Q: What is the target?

A: A DUF4352 domain-containing protein from an unclassified Arthrobacter, possibly just one domain of it. The site is mostly loops, beside a hydrophobic helical patch. All structures and outcomes here are computed, not measured.

Q: The target sequence is: MTDNGKTVASFVIKSIQVDPKCTNPSAMPSKNGHFVALEVSMQTDAALAESVNPQFGLAGYAWKAIAANGTTFNGDLMSFESIMCLPEAENFPSALGPGEKATGKIILDVPTPTGVLVHKQGFMPTGWEWQYPAK

The starting binder, a nanobody numbered sequentially, is: QVQLQESGGGLVQAGGSLRLSCAASGITISKNMMAWYRQTPGKQRERIAIIFSDGTTGYVDSVKGRFTISRDDAKNTMYLQMNSLIPEDTAVYYCNLWAEYYGQEGAFWGRGTQVTVSS

How do they meet?

A: The binder's CDR3 hydrogen-bonds to target loops around Asn53, Gly60 and Gly122. Its CDR1 and CDR2 cover target Met78, Phe80 and Ile83, and its framework Arg47 pairs with target Glu88.

Q: The first step changes the binder's CDR3: Glu100 to Thr and Gly103 to Phe. Glu100 grazes target Gln121 and Gly122, while Gly103 makes backbone bonds with target Gly122 and Phe123. How would affinity compare?

A: It is predicted to be much lower, with no reliable pose. A ring may not fit where the backbones meet so closely, though neither change is tested alone.

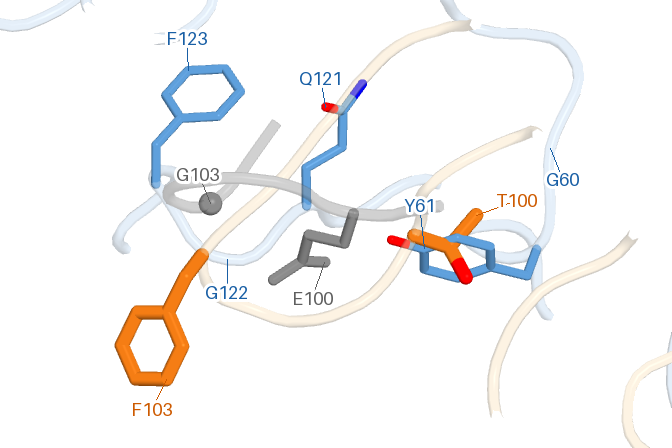
Gly103 to Phe and Glu100 to Thr, overlaid on the parent's pose near target Gln121, Gly122 and Phe123, with old side chains gray, new ones orange and target residues blue. These views use one predicted model apiece and draw its polar contacts as dashes; the text goes by what most predictions agree on, which may be fewer bonds.

Q: Next come Met33 to Phe in CDR1 and Gln104 to Arg in CDR3. Met33 touches target Met78; Gln104 bonds to target Asn53 and Gln55 and rests against Phe123. What happens to binding?

A: Improvement, as predicted, so this becomes the parent sequence, the best so far. Phe33 also reaches target Tyr61. Arg104 keeps the old contacts and adds a salt bridge to target Asp3, a hydrogen bond to Ser51 and packing against Phe56. Either gain could contribute.

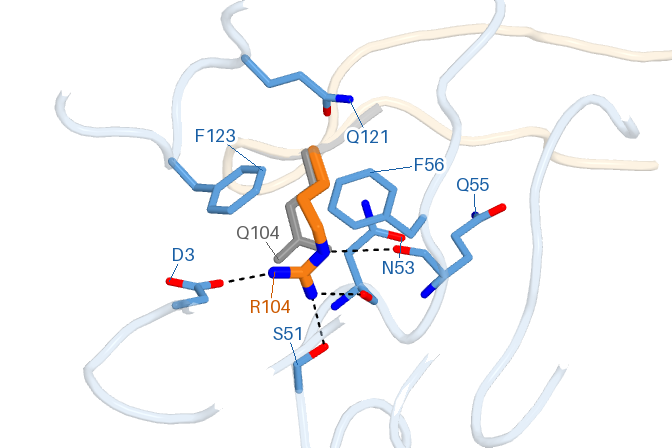
Gln104 to Arg, with target Asp3, Ser51, Asn53 and Phe56.

Q: CDR3's Gly106 skims target Gln55 and Ala95, and Phe108 skims target Asn53 and Gln55. Would Gly106 to Pro with Phe108 to Asn give me a better binder?

A: No, a much worse one is predicted, without a dependable pose. Such light contacts explain little; proline's rigidity or the missing ring may disturb the loop's shape.

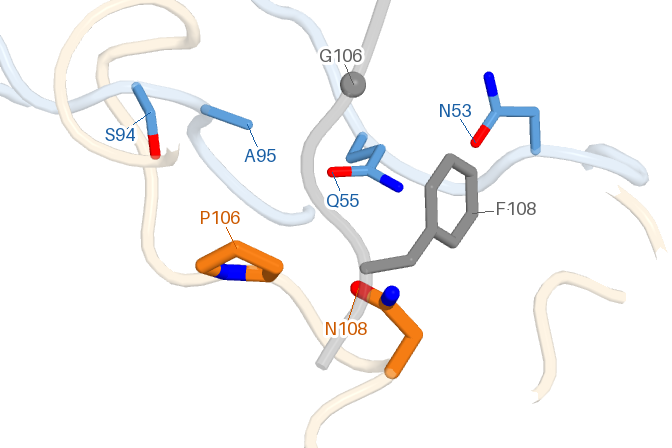
Gly106 to Pro and Phe108 to Asn, overlaid on the parent's pose beside target Asn53, Gln55 and Ala95.

Q: CDR3's Tyr101 lies against target Asn53 and bonds to it through its own backbone. Is Tyr101 to Phe, with the lightly touching Phe108 changed to Met, expected to enhance or reduce affinity?

A: It is expected to reduce it sharply. Phe101 keeps the same contacts, Met108 makes no lasting ones, and two binder contacts with target Tyr61 disappear. Perhaps the original aromatics support CDR3's conformation.

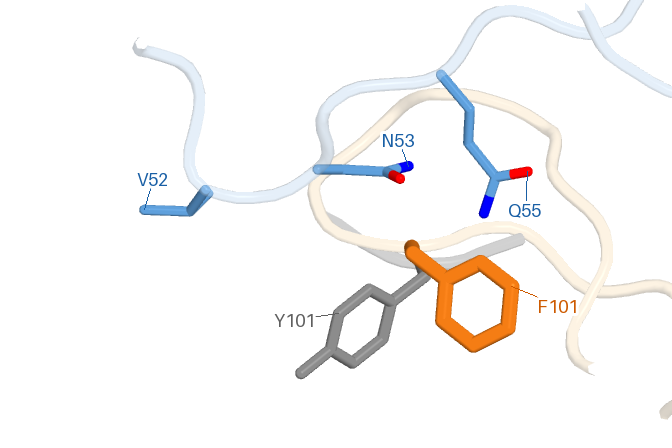
Tyr101 to Phe, with target Val52, Asn53 and Gln55.

Q: In CDR2, Ile50 touches target Phe80, and Phe52 covers target Met78, Ser79 and Phe80. How would a version with Ile50 to Tyr and Phe52 to Tyr compare?

A: Its predicted affinity is lower. Tyr50 still meets Phe80, while Tyr52 bonds to that residue's backbone but loses packing against it and Met78. Hydroxyls may suit this greasy patch poorly.

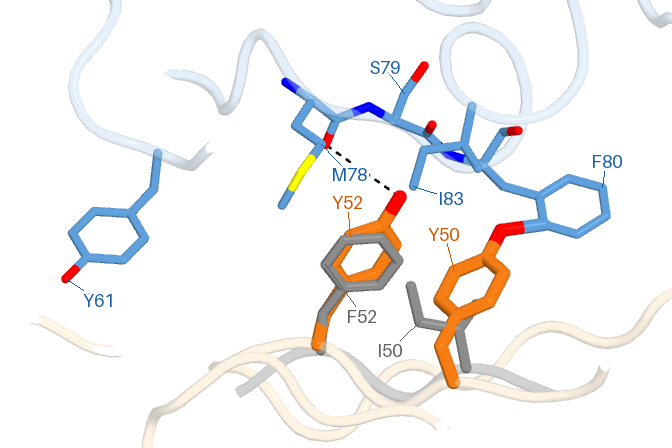
Phe52 to Tyr and Ile50 to Tyr, with target Met78, Ser79 and Phe80.

Q: What about Arg104 to Gln alone, at the position reaching target Asp3, Ser51 and Phe56? One word?

A: Decline, in the prediction. Gln104 holds target Asn53, Gln55 and Phe123 but loses those three partners. This isolates a benefit from arginine, probably its reach and positive charge.

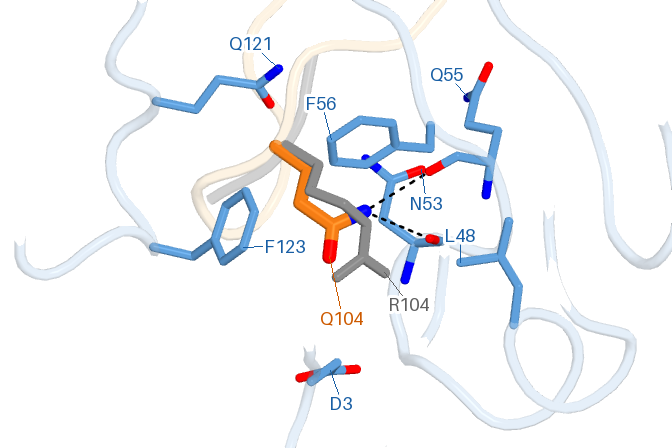
Arg104 to Gln, with target Asp3, Asn53, Gln55 and Phe56.

Q: Ile50 touches target Phe80. CDR3's Glu105 contacts target Gly57, Gly60 and Gln121 and bonds to the backbone of Tyr61 and Ala62. Would Ile50 to Met with Glu105 to Asp be a better binder?

A: Yes, by prediction, and it becomes the parent sequence. Met50 adds target Ile83, the shorter Asp105 bonds to target Ala59's backbone instead, and binder Tyr37 gains a hydrogen bond to target Glu88. The pair may seat the binder more snugly against the helical patch.

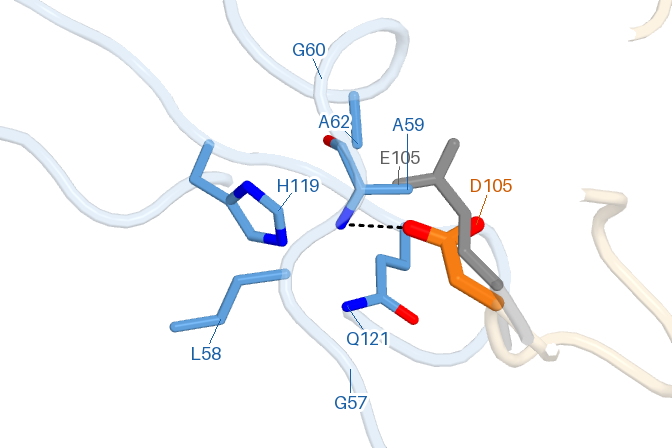
Glu105 to Asp, with target Gly57, Ala59, Gly60 and Gln121.

Q: CDR2's Tyr59 only brushes target Phe80. Should Tyr59 to Val enhance or reduce affinity?

A: It is expected to enhance it, and is carried forward. Val59 is just as peripheral, but Met50 now reaches target Met84 and Asp105 bonds with target Gly57. The effect looks indirect; Val59's own contacts do not explain it.

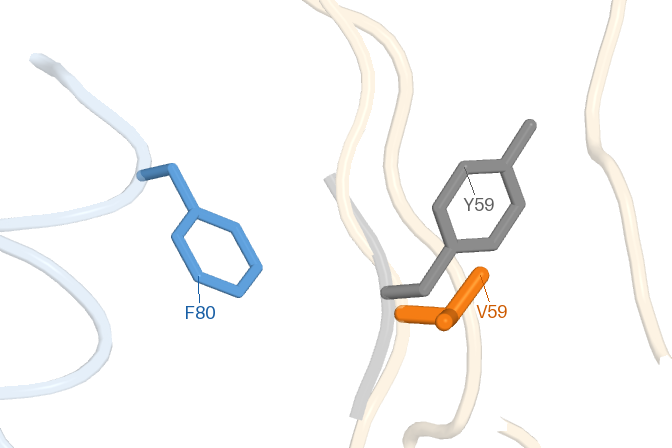
Tyr59 to Val, beside target Phe80.

Q: Imagine Asn32 to Ile in CDR1 with Glu100 to Gln. Asn32 grazes target Tyr61, and Glu100 now bonds to target Gly122's backbone. How does affinity compare?

A: It is modelled as lower. Ile32 has no stable contact, though Gln100 keeps the bond and adds target Tyr61 and Gln121. Elsewhere, Phe33 loses target Tyr61 and binder Asp54 sits near target Asp76, so lost packing and repulsion may outweigh the gains.

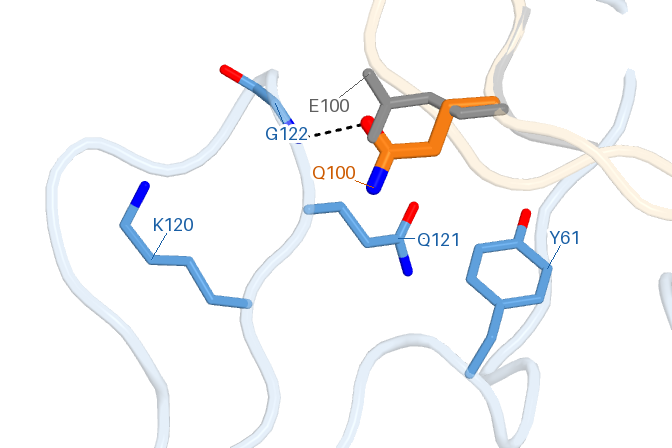
Glu100 to Gln, with target Tyr61, Gln121 and Gly122.

Q: Met50 spans target Phe80, Ile83 and Met84, while Asp105 holds target Gly57 and Gln121. What is the verdict on Met50 to Ile with Asp105 to Glu?

A: A steep predicted decline. Ile50 reaches only Phe80, Glu105 returns to target Tyr61 and Ala62, and binder Tyr37 loses target Glu88. This supports the Met and Asp pair without separating their contributions.

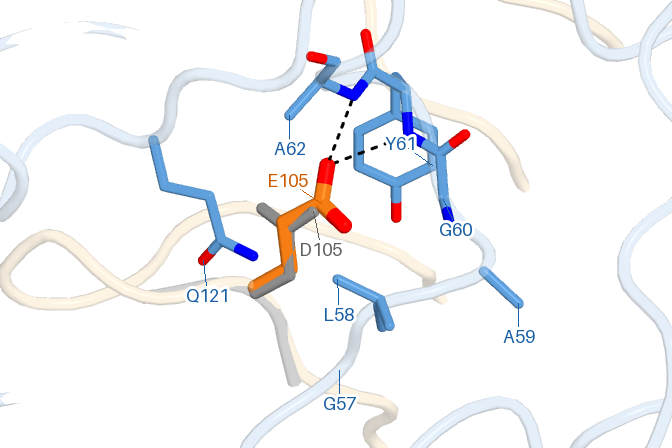
Asp105 to Glu, with target Gly57, Tyr61, Ala62 and Gln121.

Q: Arg104 ties into target Asp3 and the Asn53 loop, and Asp105 into target Gly57 and Gln121. Would Arg104 to Ser with Asp105 to Lys be worth ordering?

A: No, it is predicted to bind far worse, and the pose shifts. Ser104 merely skims target Lys120 and Gly122, while Lys105 meets target Tyr61 and Gly122. Shortening one side chain and reversing its neighbor's charge probably unseats CDR3.

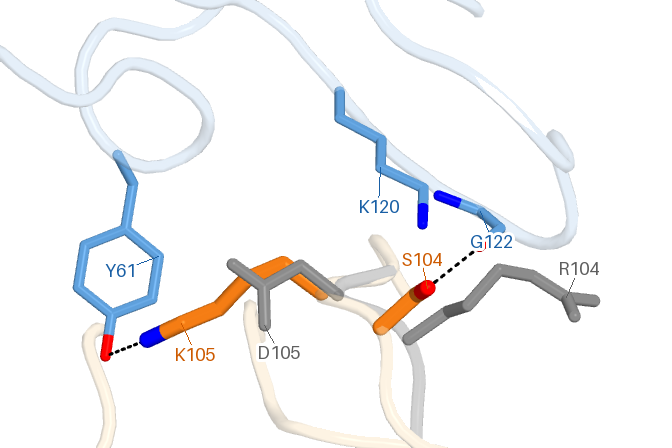
Arg104 to Ser and Asp105 to Lys, with the parent overlaid on the new pose near target Tyr61, Lys120 and Gly122.

Q: CDR3's Tyr102 rests against target Val52, and Phe108 grazes target Asn53 and Gln55. Is Tyr102 to Phe with Phe108 to Ala enhancing or reducing?

A: Strongly reducing, the prediction says. Phe102 keeps Val52 and adds Asn53, while Ala108 makes no lasting contact. Binder contacts with target Met84 and Glu88 also thin out. Phe108 may brace the loop, though it never changes alone.

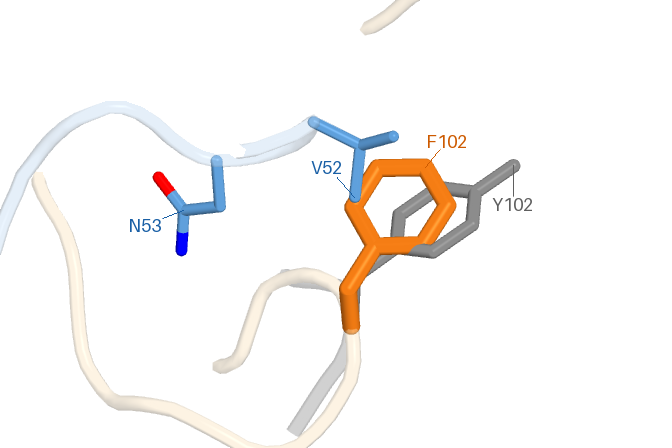
Tyr102 to Phe, with target Val52 and Asn53.

Q: Phe33 touches target Tyr61, Met78 and Ile83. How would a version differing only by Phe33 to Met compare?

A: Lower affinity is predicted. Met33 retains only Met78, suggesting that the broad ring bridges the target's loop and helical patch better.

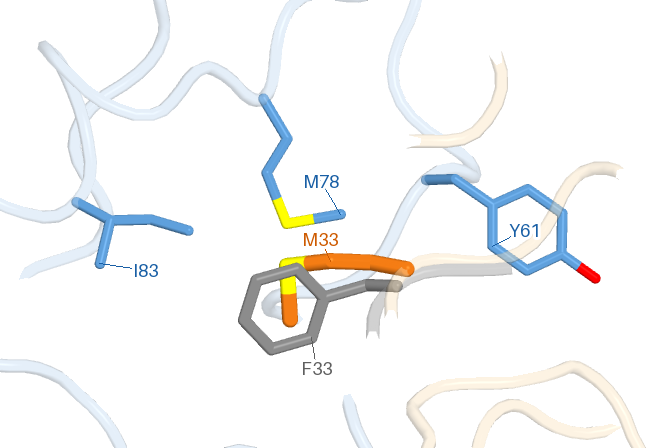
Phe33 to Met, with target Tyr61, Met78 and Ile83.

Q: CDR2's Gly58 brushes target Phe80, and Tyr101 holds target Asn53. Briefly, what follows from Gly58 to Leu with Tyr101 to Met?

A: A large predicted decline, with no trustworthy pose. Leucine may crowd CDR2, or CDR3 may miss its ring; the two cannot be told apart.

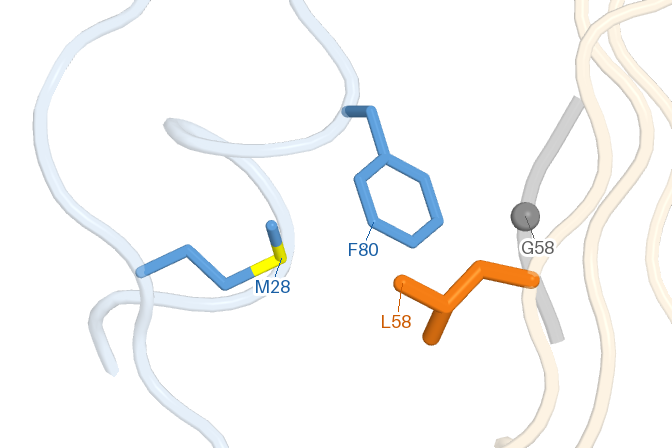
Gly58 to Leu, overlaid on the parent's pose near target Met28 and Phe80.

Q: CDR2's Ser53 contacts target Tyr61 and hydrogen-bonds to it and Asp76, while Tyr101 lies against target Asn53. Would Ser53 to Leu with Tyr101 to Leu give a better binder?

A: No, a worse one is expected. Leu101 keeps the Asn53 contacts. Leu53 still touches Tyr61 but loses both hydrogen bonds, and binder Asp54 lies near target Asp76. That acidic spot probably prefers a small polar partner.

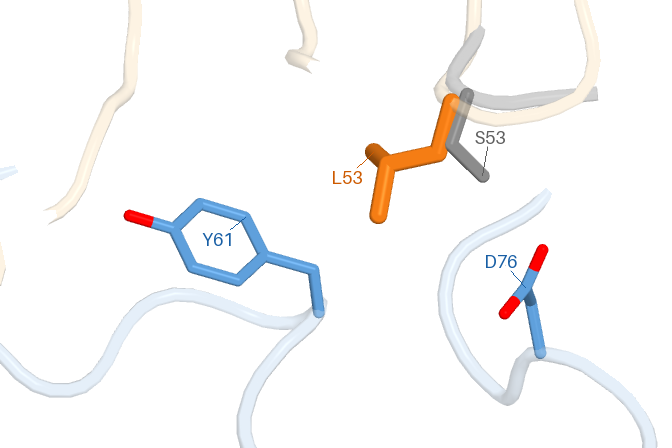
Ser53 to Leu, with target Tyr61 and Asp76.

Q: Which design is best overall?

A: The one carrying Met33 to Phe, Ile50 to Met, Tyr59 to Val, Gln104 to Arg and Glu105 to Asp. It is predicted to bind far better than the start, with a confidently modelled interface.

Its sequence is: QVQLQESGGGLVQAGGSLRLSCAASGITISKNFMAWYRQTPGKQRERIAMIFSDGTTGVVDSVKGRFTISRDDAKNTMYLQMNSLIPEDTAVYYCNLWAEYYGRDGAFWGRGTQVTVSS

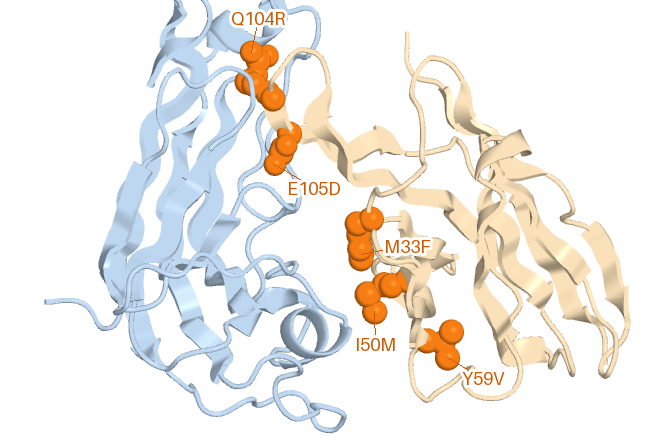
The final complex, with the target pale blue, the binder pale orange and changed side chains as orange spheres.

Q: What does this target want from a binder?

A: The predictions favor hydrophobic cover for target Met78, Phe80, Ile83 and Met84 from binder Phe33, Met50 and Phe52, with small Val59 nearby. In CDR3 they favor a long, positive Arg104 reaching target Asp3, glycine at 103 against the target backbone, and short, acidic Asp105, judged only together with Met50. Binder Tyr37 and Arg47 hold target Glu88, and binder Ser53 bonds to target Asp76.

They disfavor bulk at binder positions 53, 58 and 103, tyrosines at 50 and 52, proline at 106, lysine at 105, and replacing Tyr101 or Phe108. Each of those cautions rests on paired changes, so the individual causes remain uncertain.